# Mutations in a nanobody directed at a cyclic-phosphate processing receiver domain

The target was the cyclic-phosphate processing Receiver domain-containing protein from Acidobacteriota.

Target sequence: MTERILIVEDDEGRCNWFRAQLLNYELDITCDVTEAICWLKERDYRVIFLDHDLVTEQYEATDFDDERTGYAVAQWLAAHPEYQREAEIVIHSLNYPGAERMLRVLQESGRQARHIPFTTLMMDPPL

Starting nanobody, numbered sequentially: DVQLQASGGGSVQAGGSLRLSCVASQNISDFSYLGWYRQVPGSQRERVALILVTLISYAGSVEGRFTISRDNAKNSIYLQMNNLKPEDSAVYYCRAGYHKSYWGQGTQVTVSS

All structures and outcomes described here are computed predictions, and none was verified by measurement.

## L52E

When L52E was made, predicted binding to the target was poorer. In the starting design, this CDR2 leucine rested against target W17 and L121, whereas the glutamate candidate could not be placed reliably. A charged group was presumably ill suited to that hydrophobic patch. The starting design remained the parent.

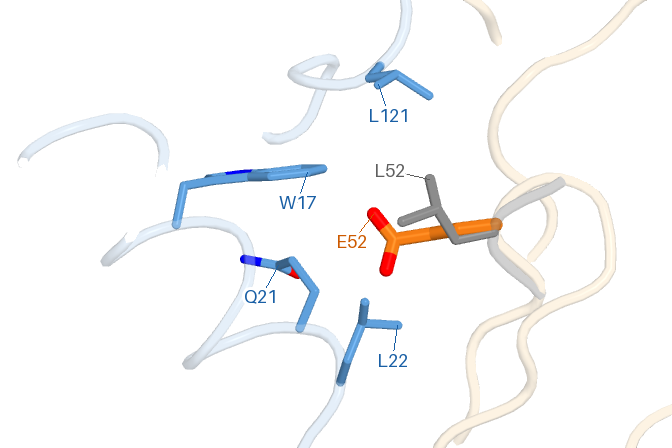
L52E laid onto the parent's pose near target W17, Q21, L22 and L121, with the old side chain gray, the new one orange and target residues blue. Each close-up shows one of several predicted models, with close polar atoms joined by dashes; the text follows the consensus of the predictions, so the two can differ.

## S32A/L52Y/K100M

Modelled binding after S32A/L52Y/K100M was worse than that of the parent, which was kept. Binder S32 in CDR1 had touched target I116, and K100 in CDR3 had grazed target M123. No dependable pose emerged. Tyrosine may have been too bulky for the site of binder L52, but the three effects could not be separated.

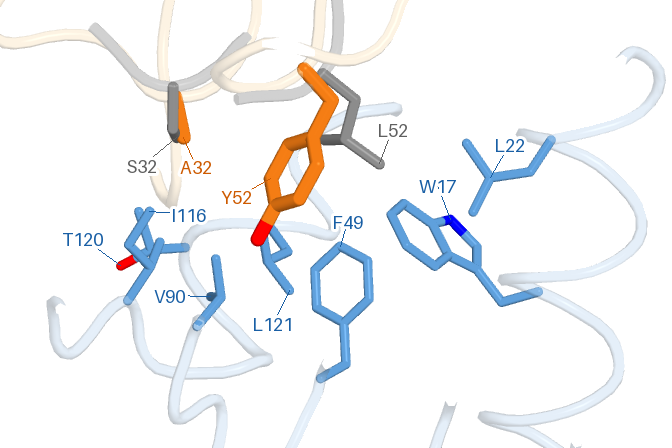
L52Y and S32A laid onto the parent's pose near target W17, I116 and L121.

## Y33Q

Y33Q appeared favorable to predicted binding and was carried forward. The CDR1 tyrosine had only brushed target L121, while glutamine formed hydrogen bonds to the backbone of target L121 and M123. Its flexible amide seemed better able to reach these main-chain groups than a rigid ring. The gain came despite losses elsewhere, including the bond from binder R47 to target A20.

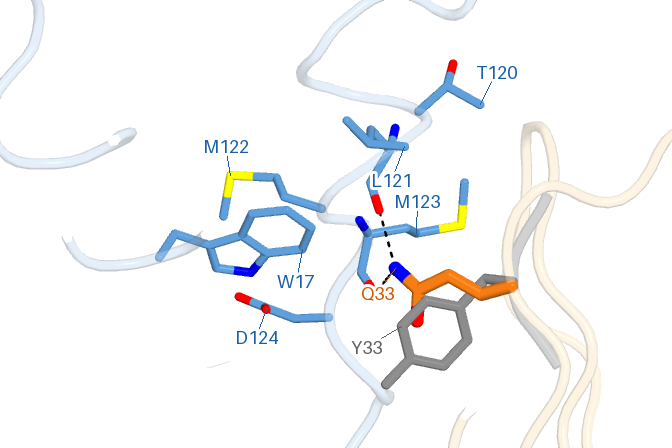
Y33Q beside target L121, M122 and M123.

## S32T/S57H/K100V

The S32T/S57H/K100V candidate was expected to bind far less strongly and was discarded. In the parent, binder S32 and S57 had hydrogen-bonded to the backbone of target T120 and Q21, respectively. Larger residues may have crowded these close approaches, although the lack of a reliable pose left the cause unresolved.

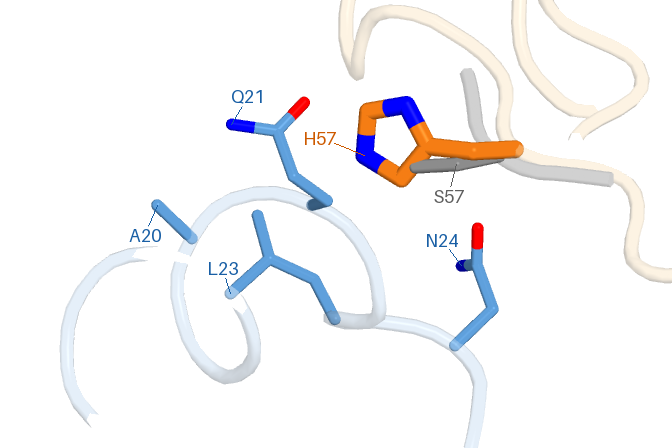
S57H near target A20, Q21, L23 and N24.

## S32A/T54I

For S32A/T54I, the computed verdict was strong stabilization of binding, and this candidate became the parent. In CDR2, T54 had made a backbone hydrogen bond to target R46, whereas isoleucine lay against target R46, V47 and E88. Binder A32 exchanged the serine's contacts with target I116 and T120 for packing against L121. Better nonpolar contact plausibly explained the gain, though neither mutation was tested alone.

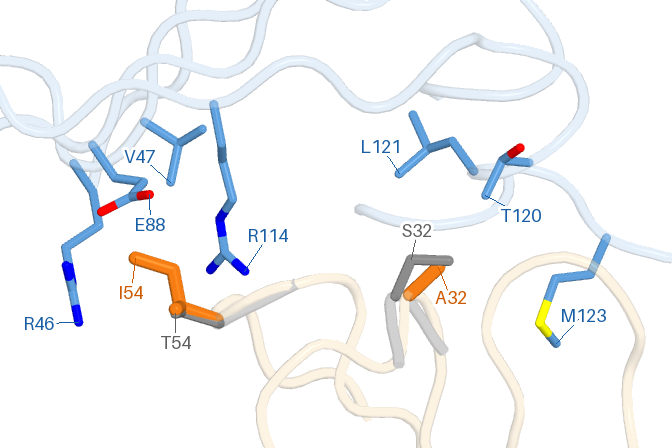
T54I and S32A with target R46, V47, E88 and L121.

## H99S

With H99S, binding was predicted to be better, and the mutation was retained. The CDR3 histidine had only skimmed target T120 and M123, while serine settled against T120. A smaller side chain probably let the loop approach this helical part of the target more closely.

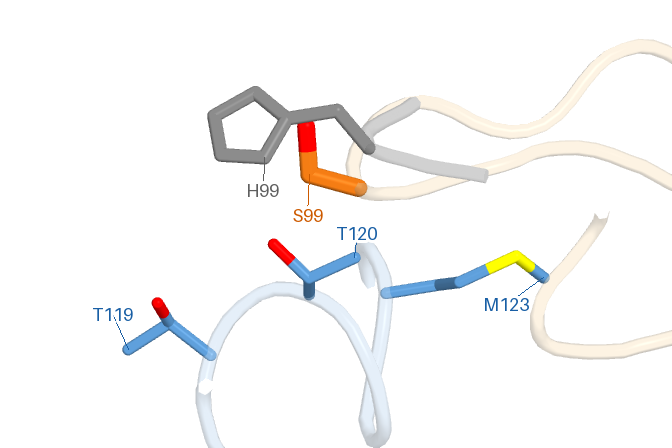
H99S beside target T119, T120 and M123.

## L50S/S101H

Predicted binding after L50S/S101H was far worse than that of the parent, which stayed in place. In CDR3, histidine kept the contact with target M123 but lost the serine's hydrogen bonds to D124. In CDR2, S50 gave up the leucine's faint contact with target Q21, and binder R47 also lost its bond to that residue. Either mutation could have been responsible.

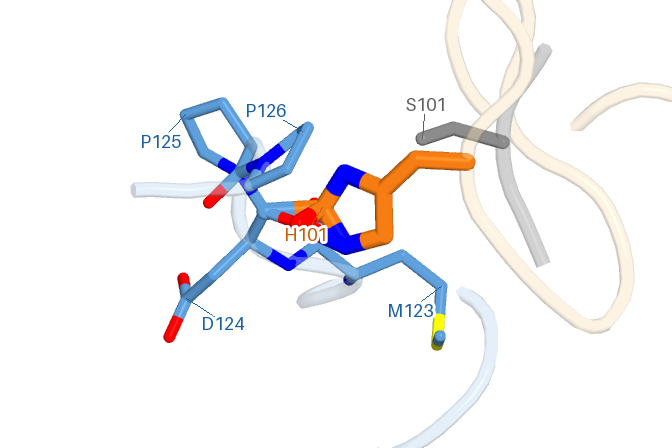
S101H near target M123, D124, P125 and P126.

## G97T

G97T seemed unfavorable to modelled binding and was not kept. Threonine lay against target M123, which the CDR3 glycine had scarcely reached. However, binder Q33 stopped packing there, and its hydrogen bond to target M122 shifted to M123. The added side chain may have displaced a more useful interaction.

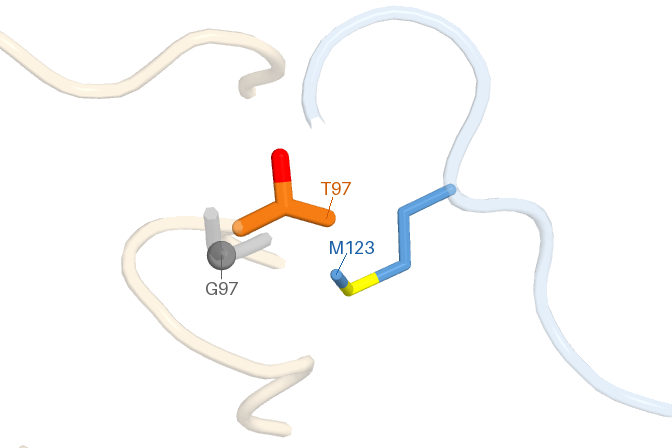
G97T beside target M123.

## Q33Y/I56P

The Q33Y/I56P candidate was predicted to bind much less strongly and was set aside. The restored tyrosine touched target M123 but lacked the glutamine's bonds to the backbone of L121 and M122. In CDR2, proline preserved the backbone bond to target Y25. Given the earlier benefit of Y33Q alone, its reversal was the likelier cause.

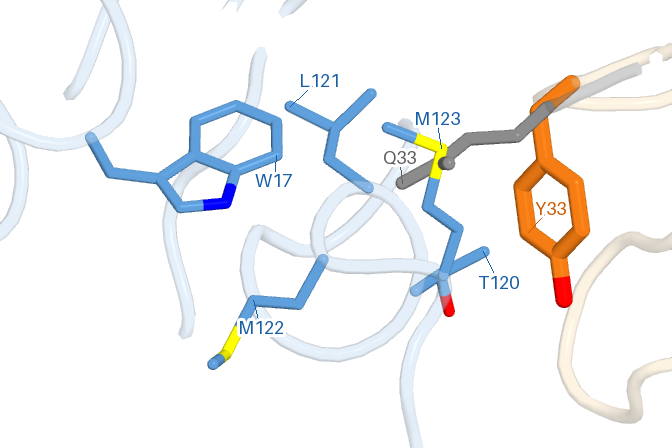
Q33Y with target W17, L121, M122 and M123.

## D30A/I54M/Y58L

The prediction classed D30A/I54M/Y58L as destabilizing for binding, so the parent was unchanged. Binder A30 lost a marginal contact with target R114, M54 touched target V47 and E88 as isoleucine had, and L58 made a backbone bond to target N24. Farther away, binder Y37 and R95 lost contact with target P126, and binder Q33 lost its bond to target M122. These changes singled out no one mutation.

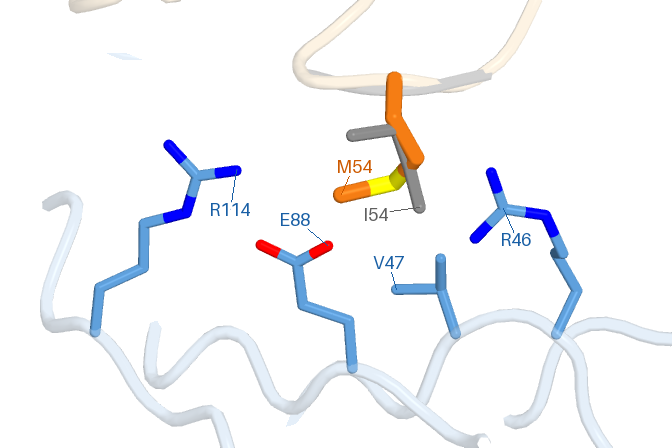
I54M near target R46, V47, E88 and R114.

## Y98D/S101G

When Y98D/S101G was introduced, expected binding was comparable, and the parent was retained. Aspartate loosened the tyrosine's contact with target T120. Glycine gave up packing against target M123 and the side-chain bond to D124, but kept the backbone bond. These two CDR3 side chains therefore seemed dispensable, unless opposing effects had cancelled.

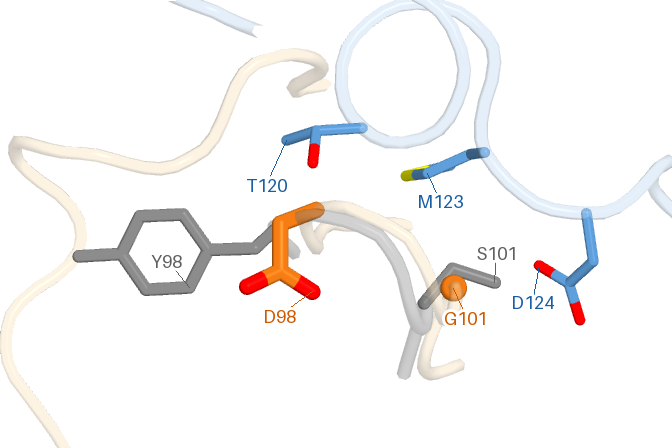
Y98D and S101G with target T120, M123 and D124.

## S57N/G97D

Computed binding after S57N/G97D fell far below that of the parent, and the candidate was dropped. Binder S57 had bonded to the backbone of target Q21, and G97 had sat near target M123. Both mutations added bulk, and aspartate would bring charge toward a nonpolar methionine, but no trustworthy pose was available to test either explanation.

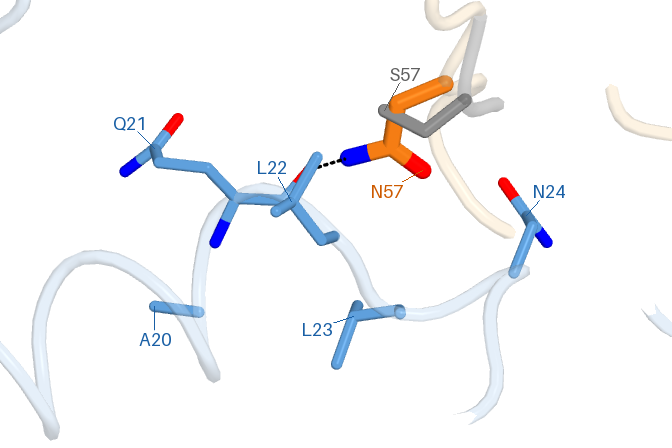
S57N near target Q21, L23 and N24.

## A32Y

Placed in the parent, A32Y appeared highly unfavorable to predicted binding and was rejected. Alanine had contacted target T120 and L121, whereas tyrosine contacted I116 and T120. New contacts arose elsewhere, including a bond from binder S57 to target N24, so the contacts did not readily explain so large a loss. The ring may have kept CDR1 from seating against target L121.

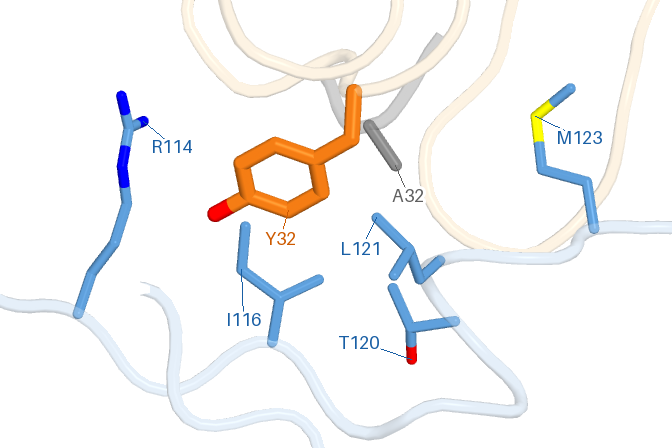
A32Y with target I116, T120 and L121.

## Q33N/S57Q/S99E

The Q33N/S57Q/S99E candidate was modelled as binding far more weakly and was not pursued. The shorter asparagine kept the bond to target L121 but no longer engaged M122 or M123. Binder E99 lost the serine's packing against target T120, and Q57 traded the bond to target Q21 for contacts with L23 and N24. A looser hold on target T120 to M123 may have outweighed the new contacts.

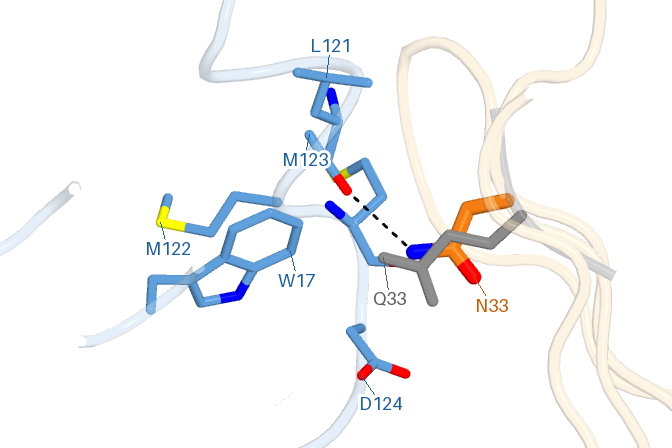
Q33N beside target L121, M122 and M123.

## G97R

The computed verdict on G97R was marked destabilization of binding, and glycine was kept. Where glycine had hardly met target M123, arginine bonded to the backbone of T119, T120 and M123. Meanwhile, binder A32, Y37 and R95 lost interactions with target T120, P126 and D124, respectively. As with threonine, a side chain here seemed to gain contacts at the expense of the surrounding interface.

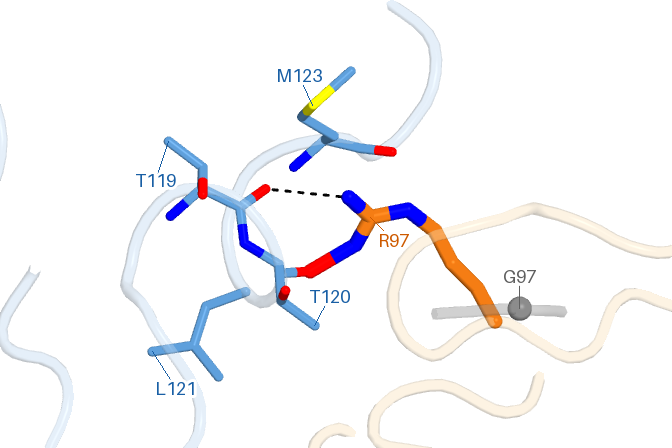
G97R with target T119, T120, L121 and M123.

## Q33M/R95Y/S99G

With Q33M/R95Y/S99G, binding was expected to be far poorer, and the parent stood. Methionine touched target W17 and M123 but could not reproduce the glutamine's hydrogen bonds. In CDR3, Y95 met target P125 but forfeited the arginine's salt bridge with D124, while binder G99 only grazed target T120 and M123. The lost polar interactions were a plausible cause, although their individual shares were unknown.

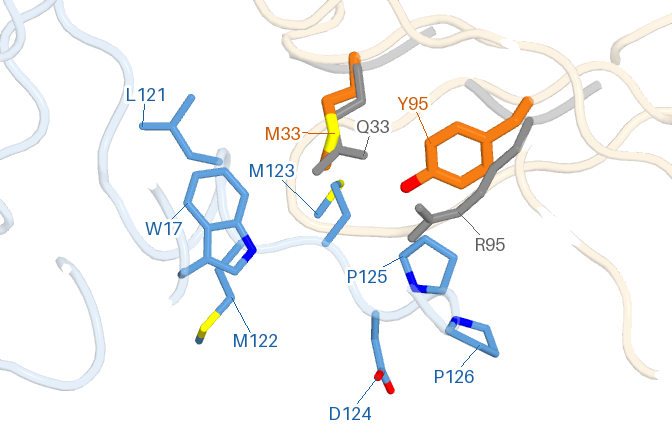
Q33M and R95Y near target W17, M123, D124 and P125.

## V53I/I56P/S99G

Predicted binding after V53I/I56P/S99G was better than that of the parent, and all three mutations were adopted. In CDR2, valine had touched target I116, whereas the longer isoleucine reached V90 and L121. Binder P56 kept the backbone bond to target Y25. Binder G99 replaced the serine's packing with main-chain hydrogen bonds to target T120 and D124, perhaps helped by glycine's flexibility. Credit could not be apportioned, but I56P and S99G had both appeared in losing candidates, showing that a poor combination need not rule out its members.

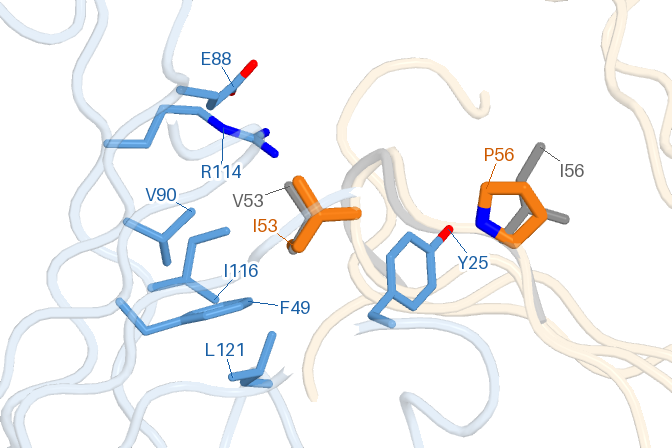
V53I and I56P with target Y25, V90, I116 and L121.

## The combined design: S32A/Y33Q/V53I/T54I/I56P/H99G

This last candidate was the best overall, with a confidently modelled interface and far better predicted binding than the starting nanobody.

Final sequence: DVQLQASGGGSVQAGGSLRLSCVASQNISDFAQLGWYRQVPGSQRERVALILIILPSYAGSVEGRFTISRDNAKNSIYLQMNNLKPEDSAVYYCRAGYGKSYWGQGTQVTVSS

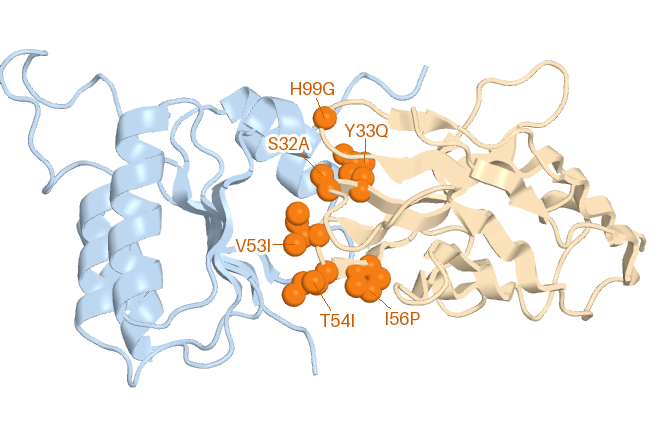
The final complex, with the target pale blue, the binder pale orange and side chains differing from the start as orange spheres.

The predictions favored aliphatic residues at binder positions 52 to 55, facing a largely hydrophobic target surface that included W17, L22, V47, F49, V90 and L121. Binder L55 was central there, though never varied. Beside it, binder positions 56 to 58 supplied hydrogen bonds to target Y25, Q21 and N24.

Along target T120 to D124, the predictions favored glutamine at binder position 33 to bond with the backbone, and small residues around it: alanine at 32, glycine at 97, and serine or glycine at 99. Keeping binder S57 and R95 also appeared preferable, though both were changed only in combinations. The changes to avoid were charge at binder position 52, an aromatic ring at 32, loss of glutamine at 33, and every side chain tried at 97, even those that made new contacts.